# Designing a nanobody against a hemerythrin domain-containing protein

The target is a hemerythrin domain-containing protein from Pseudobdellovibrionaceae.

Target sequence, possibly a single domain: MKYTNVLIEDHEALRKLMKQVKSARLAPAKKEKALKLFFDLLDSHTEAEEMSLYKIRKENEWLRPDILEGLQEHRIAEELMAKIKRTKKRDLREAKIKVLCDYVKHHLDEEEEKLFPHFEKTISATQSKKLQKMYLAIREKTQKHQTEISHGAL

Starting nanobody, numbered sequentially like the target: EVQLQASGGGFVQPGGSLRLSCAASGSLSSVEEIGWFRQAPGKEREFVSAISLSRSGTSYYADSVKGRFTISRDNSKNTVYLQMNSLRAEDTATYYCAPKYKIVKSKGYLYWGQGTQVTVSS

A model of the two together, with the target as the first chain:
Amino acid sequence: MKYTNVLIEDHEALRKLMKQVKSARLAPAKKEKALKLFFDLLDSHTEAEEMSLYKIRKENEWLRPDILEGLQEHRIAEELMAKIKRTKKRDLREAKIKVLCDYVKHHLDEEEEKLFPHFEKTISATQSKKLQKMYLAIREKTQKHQTEISHGAL
Amino acid sequence: EVQLQASGGGFVQPGGSLRLSCAASGSLSSVEEIGWFRQAPGKEREFVSAISLSRSGTSYYADSVKGRFTISRDNSKNTVYLQMNSLRAEDTATYYCAPKYKIVKSKGYLYWGQGTQVTVSS
């Protein structure tokens, strides 16, 4: 399976979780569970991506500007998640969640419509396979750590 | 998809110069940058230089060519140039130009066009 297809599969999982988090039909407890899963997947995906695809910014001037933008978008998403975790007023919290979801959606779309196609054109199959292996290893390590740190507070 | 035609390659002595041309047919409105890449036999294709099509015209260079190569554009002719000076044997490669699009539809394929051969030899 192509490396960018692995990334897009994680993007689809994130899109499904964002749909659940924003659902008017889900009970509040189920929405909070979906939110925790969304935060965990977003954290593991972004960490793994930064340690794989985004590392090419050091050697690839062609893709570097797009990757630097993506890094800043990851930092902003992390800040928004932290703000949501410490927000107690329900209506304000839901507004922040909506903003985060819209922001993440924009970021995923930009990667799929710009960064990934130009990556596929310019990065060798050998290098792409190496980056995919790094991505999967880091994502698995991060997800295992998240499971070990069971924390029910959101 | 924009059609780009690379030309201007040839044989040159070490220390010599060549100017490559990348001529576009059709509109460049969907294109953010035009870049030059090169590939020597048995090696991976590598980035050489790029120029933004914005008003600023910001240029970028791989470390291996900084100070020797200059990228420029002529908007009246819809053409990007790569001036290559102080050429070395290691610059011998097929040179390609390619667009960097603002947006690529999910089922669009990005293909390499034909390149132009540069040979630097005594």

Every structure and binding outcome here is computed rather than measured.

## Design 1

Suppose K100R + L110Y were present in CDR3. Would the nanobody become a poorer binder of the target?

Yes, a far poorer one is predicted. In the starting design, binder Lys100 forms a salt bridge with target Asp66, hydrogen-bonds to the backbone of target Trp62, and lies against Trp62 and His118. Binder Leu110 covers target Pro117, His118 and Lys121. With both side chains enlarged, the nanobody cannot be placed reliably, and neither swap can be blamed alone. The starting design remains the incumbent, the best so far.

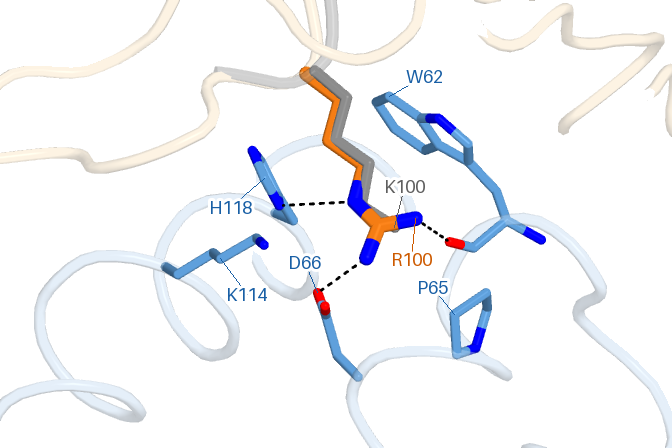
K100R near target Trp62, Asp66 and His118, with the old side chain in gray, the new one in orange and target residues in blue. Each close-up shows one of several predicted models, with close polar atoms joined by dashes; a bond that most other predictions lack is treated as absent in the text.

## Design 2

True or false: relative to the incumbent, P99E + Y111W would favor binding to the target.

False; the pair is predicted to disfavor binding strongly. In the binder's CDR3, Pro99 only grazes target Trp62 and His118, while Tyr111 hydrogen-bonds through its backbone to target Lys121. The variant has no dependable pose. Losing proline's rigidity may unsettle the loop, but the added charge or the larger ring could also be responsible.

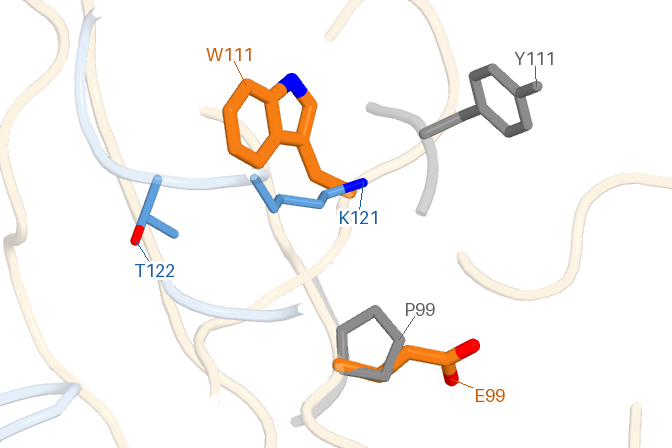
P99E + Y111W laid onto the incumbent's pose, with target Lys121 and Thr122.

## Design 3

How would Y101H change the interaction with the target?

It is expected to weaken it greatly. Binder Tyr101, in CDR3, makes a backbone hydrogen bond to target His118. Histidine could offer the same backbone atoms, yet no convincing complex emerges, so this contact does not explain the loss.

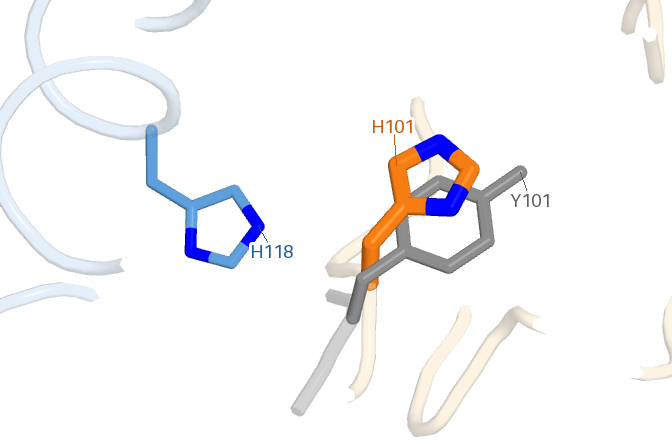
Y101H beside target His118.

## Design 4

Is the Y101L + I103K variant an improvement over the incumbent for binding the target?

Yes, a large predicted improvement. Binder Leu101 keeps the backbone hydrogen bond to target His118. Binder Lys103 rests against target Glu113 as isoleucine did, and its positive tip adds a salt bridge to that acid. Further along CDR3, binder Tyr109 now meets target Pro117 and His118 and hydrogen-bonds to the latter.

Charge pairing and a better-seated loop are plausible reasons, though the two swaps share the credit. Both are carried forward in the new incumbent.

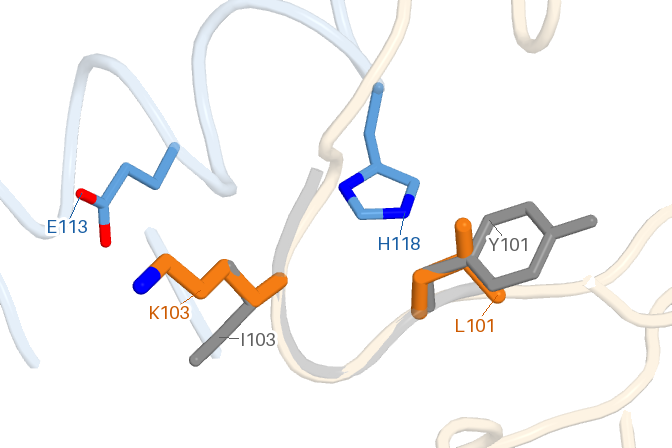
Y101L + I103K with target Glu113 and His118.

## Design 5

Suppose A50K were present in CDR2. Would the nanobody become a poorer binder?

No, it is modelled as about as good as before. Like the alanine, binder Lys50 touches target Trp62, and its longer side chain also hydrogen-bonds to the backbone of target Glu61. Binder Leu110 gains contact with target His118, but binder Tyr109 loses its contacts with target Pro117 and His118, hydrogen bond included. The gains and losses may cancel, and the incumbent stays.

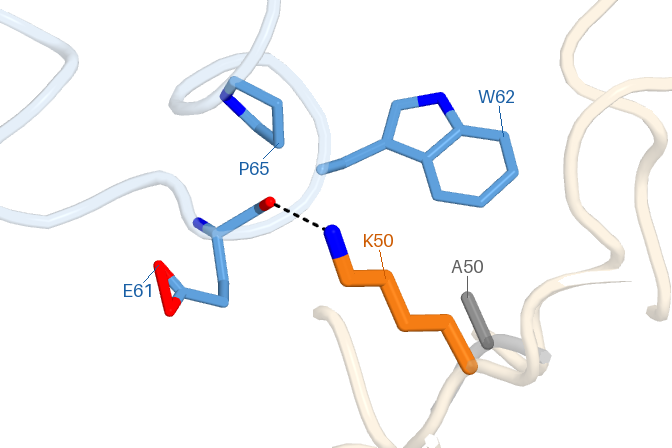
A50K near target Glu61, Trp62 and Pro65.

## Design 6

True or false: relative to the incumbent, A50V + Y109N would favor binding.

False; computed binding is weaker. Binder Val50 still touches target Trp62. Binder Tyr109 had lain across target Pro117, His118 and Lys121, with a backbone hydrogen bond to Lys121, whereas Asn109 makes no lasting contact. Binder Leu110 trades target Glu120 for Pro117, and binder Glu44 loses a hydrogen bond to target Ser124.

A small polar amide probably cannot cover the surface that the ring did, although the valine may contribute to the loss.

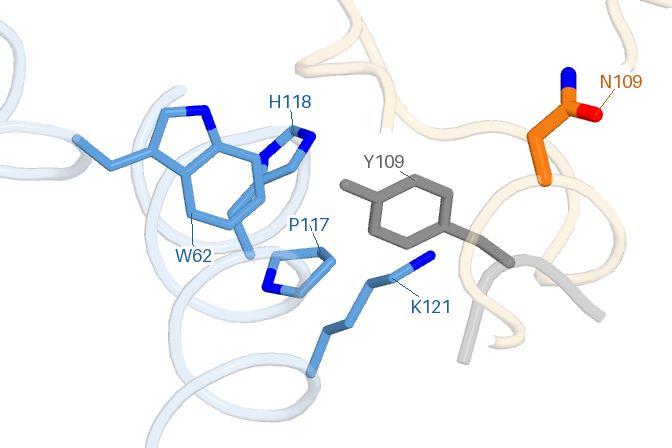
Y109N with target Pro117, His118 and Lys121.

## Design 7

How would V104S change the interaction with the target?

It would weaken it sharply, according to the prediction. Binder Val104, in CDR3, pairs backbone to backbone with target Glu113 and leans on target Pro117. With serine, the binding arrangement becomes uncertain. Valine's branched, nonpolar side chain probably suits the proline ring and may help hold the backbone in register.

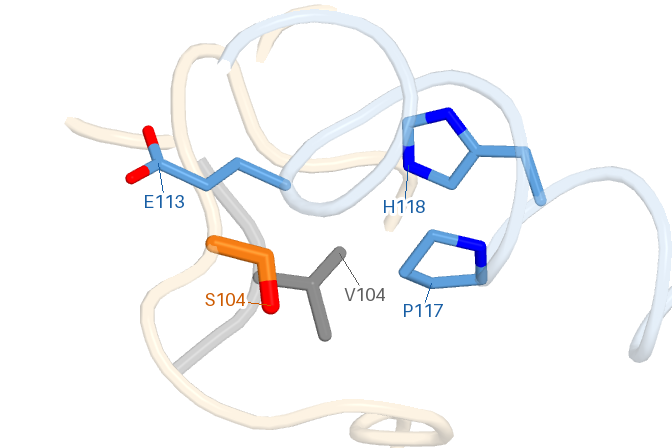
V104S near target Glu113, Pro117 and His118.

## Design 8

Is the V104H + Y109T variant an improvement over the incumbent?

No, it is a long step backward in predicted binding. Binder Val104 and Tyr109 both touch target Pro117, and the tyrosine extends over target His118 and Lys121. One swap brings a bulkier, more polar group and the other removes a ring. Either could spoil the fit around Pro117, but there is no trustworthy pose to show how.

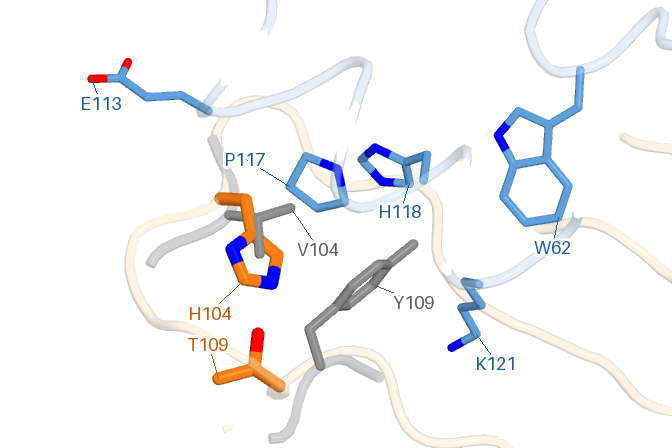
V104H + Y109T with target Glu113, Pro117, His118 and Lys121.

## Design 9

Suppose K100M + K102S were present. Would the nanobody become a poorer binder?

Yes, a much poorer one is expected, and its placement on the target is unresolved. Methionine is long like binder Lys100 but lacks the charged tip that engages target Asp66 and the Trp62 backbone. Binder Lys102 only brushes target Lys114. That makes position 100 the likelier cause, though the swaps are not tested separately.

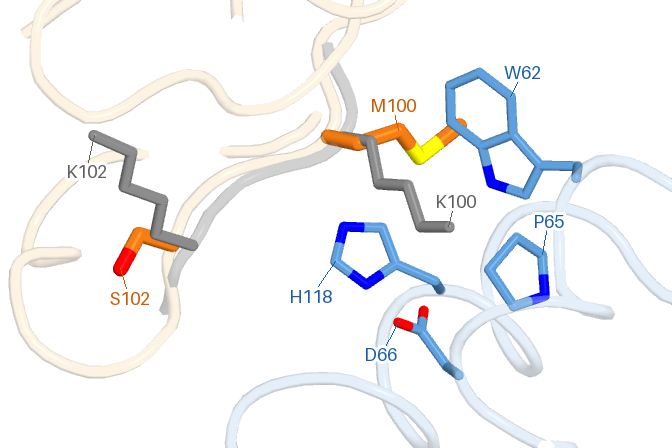
K100M + K102S laid onto the incumbent's pose, with target Trp62, Pro65, Asp66 and His118.

## Design 10

True or false: relative to the incumbent, G35Y + P99Y would favor binding.

False; modelled binding is far weaker. Binder Gly35 in CDR1 and Pro99 in CDR3 lie just at the edge of target Trp62, and Pro99 also skims target His118. Tyrosines might seem to offer more contact, but no reliable complex results. Two large rings may crowd the site, or the loops may depend on the unusual backbone properties of glycine and proline.

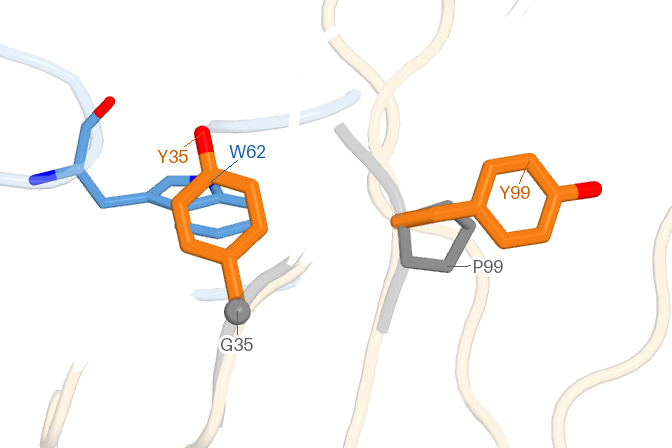
G35Y + P99Y laid onto the incumbent's pose, beside target Trp62.

## Design 11

How would E33D change the interaction with the target?

It is predicted to strengthen it. Binder Glu33, in CDR1, hardly reaches target Trp62, whereas Asp33 sits against it. The charge is unchanged and the side chain is one carbon shorter, which suggests a better fit beside the tryptophan. E33D joins Y101L + I103K in the incumbent.

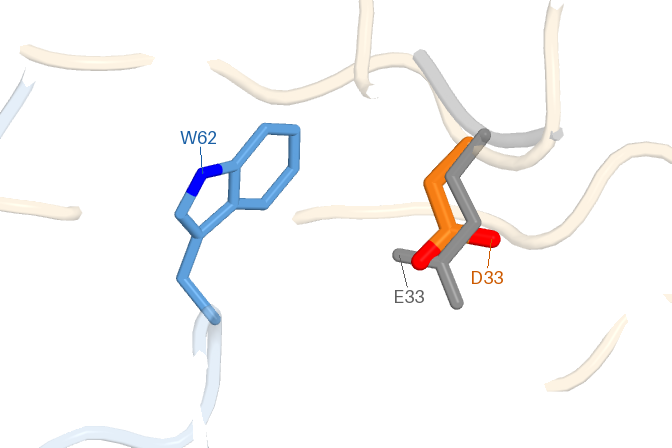
E33D beside target Trp62.

## Design 12

Is the A50K + K100R variant an improvement over the incumbent?

Yes, computed binding improves. Binder Lys50 hydrogen-bonds to the backbone of target Glu61 and lies along Glu61 and Trp62, while the binder's framework Tyr60 also reaches Glu61. Binder Arg100 keeps the salt bridge to target Asp66 and the contacts with Trp62 and His118, and adds target Pro65.

There are costs. Arg100 gives up the hydrogen bond to the Trp62 backbone and approaches the positive charge of target Lys114, and binder Tyr109 loses its hydrogen bond to target His118.

A50K alone was neutral in design 5, and K100R was part of a losing pair in design 1, so their value may depend on the surrounding sequence. Both now enter the incumbent.

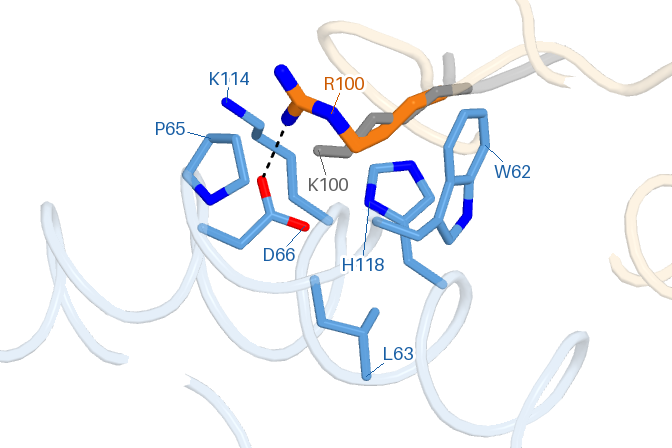
K100R among target Trp62, Pro65, Asp66, Lys114 and His118.

## Design 13

Suppose I34T were present in CDR1. Would the nanobody become a poorer binder?

No, it is predicted to be about as good as before. Binder residue 34 makes only glancing contact with target Trp62 as either isoleucine or threonine, so the interface appears to gain or lose little. The incumbent keeps Ile34.

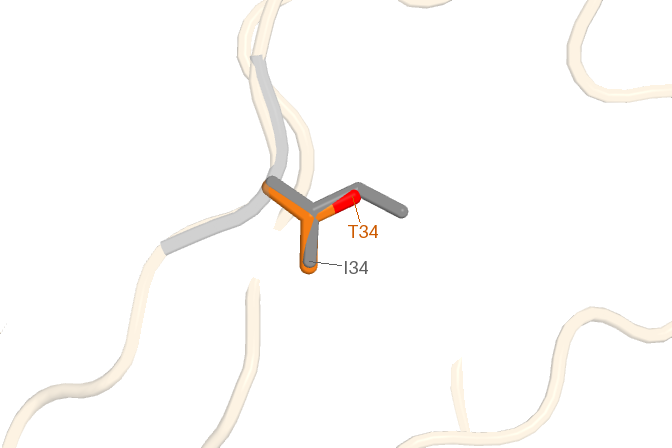
I34T, with no target residue close enough to be drawn.

## Design 14

True or false: relative to the incumbent, R100P would favor binding.

False; it is expected to disfavor binding heavily, and no clear pose remains. Proline cannot reproduce binder Arg100's salt bridge to target Asp66, and it is probably too short to span target Trp62, Pro65 and His118. It may also distort the CDR3 backbone.

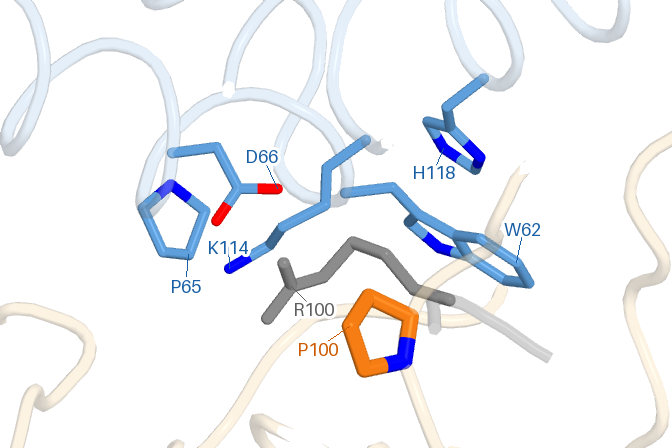
R100P with target Trp62, Pro65, Asp66 and His118.

## Design 15

How would R100Y + L110R change the interaction with the target?

The pair would greatly weaken the modelled interaction. Binder Tyr100 touches target Trp62, Lys114 and His118 but has no salt bridge to Asp66. Binder Leu110 had rested on target Glu120 and Lys121, whereas Arg110 finds no stable partner. The nanobody shifts, and its Tyr109 loses contact with target Pro117 and His118 along with its backbone hydrogen bond to Lys121.

A ring at position 100 seems a poor substitute for the charge, although either swap could drive the shift.

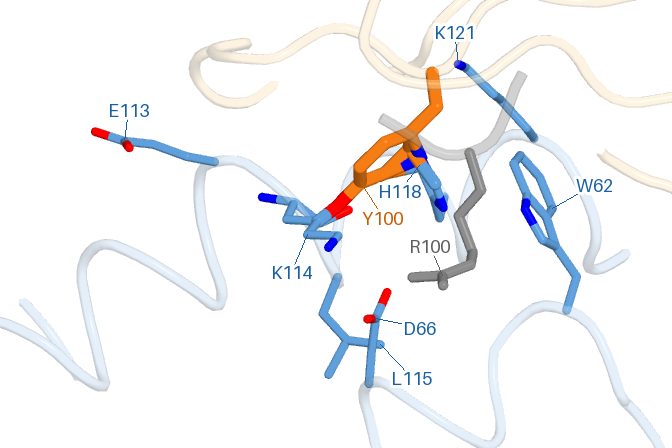
R100Y with target Trp62, Asp66, Lys114 and His118.

## Design 16

Is the V104A + Y109W variant an improvement over the incumbent?

No, it is predicted to be a large step backward. Binder Ala104 keeps the backbone pairing with target Glu113 and still touches Pro117, and binder Trp109 keeps the tyrosine's partners. Elsewhere, binder Phe47 loses target Trp62 and binder Leu110 loses target Glu120. Changing the side chains' sizes may loosen the overall fit, but the contacts do not fully explain so large a drop.

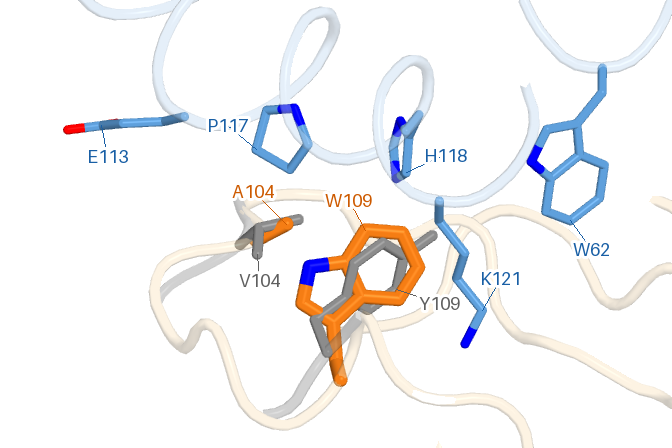
V104A + Y109W with target Glu113, Pro117, His118 and Lys121.

## Design 17

Suppose R100K + L101Y were present, restoring two starting residues. Would the nanobody become a poorer binder?

Yes, a poorer one is predicted. Binder Lys100 keeps the salt bridge to target Asp66 and regains the hydrogen bond to the Trp62 backbone, but no longer reaches target Pro65. Binder Tyr101 retains the backbone bond to target His118, while binder Tyr60 loses target Glu61. Arginine's broader contact may matter more than the recovered hydrogen bond, or leucine may suit position 101 better. The incumbent stays.

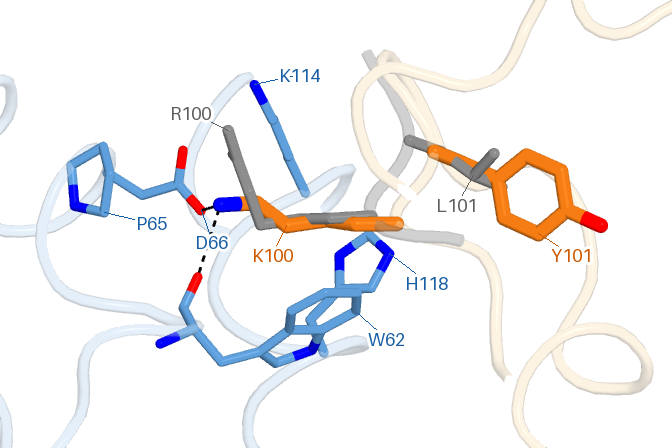
R100K + L101Y with target Trp62, Pro65, Asp66 and His118.

## The best design

The last incumbent, design 12, carries E33D + A50K + K100R + Y101L + I103K. It is predicted to bind far better than the starting nanobody, and its interface is modelled with confidence.

Final sequence: EVQLQASGGGFVQPGGSLRLSCAASGSLSSVEDIGWFRQAPGKEREFVSKISLSRSGTSYYADSVKGRFTISRDNSKNTVYLQMNSLRAEDTATYYCAPRLKKVKSKGYLYWGQGTQVTVSS

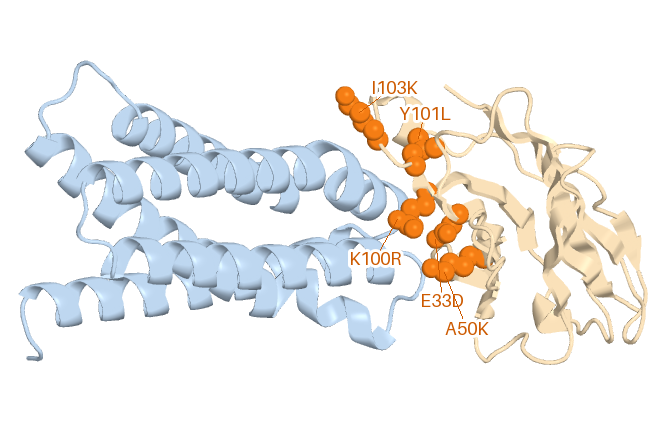
The whole final complex, with the target in pale blue, the binder in pale orange and the side chains that differ from the start as orange spheres.

## What this target wants from a binder

The predictions favor a long, positive side chain at binder position 100, where it can lie against target Trp62 and His118 and pair with Asp66. Lysine and arginine both do this, and the best design has arginine together with Lys50 and Leu101. Target Trp62 is further surrounded by binder Asp33, Phe37, Phe47 and Lys50, with the shorter acid preferred at 33.

Along the target's helical stretch from Glu113 to Thr122, the modelled interface relies on backbone hydrogen bonds from binder positions 101, 104, 109 and 111. The favored side chains are a branched, nonpolar valine at 104, tyrosine at 109 and leucine at 110, with framework Trp112 against target Lys121 and Thr122. Binder Leu101 and Lys103 are favored as a pair, although Lys103 touches target Glu113 without a salt bridge in the final model.

The predictions argue against proline at binder position 100, histidine at 101 and serine at 104. Less certainly, because the evidence comes from paired swaps, they also disfavor other uncharged residues at 100, alanine or histidine at 104, and the replacements tried for Gly35, Pro99, Tyr109 and Leu110.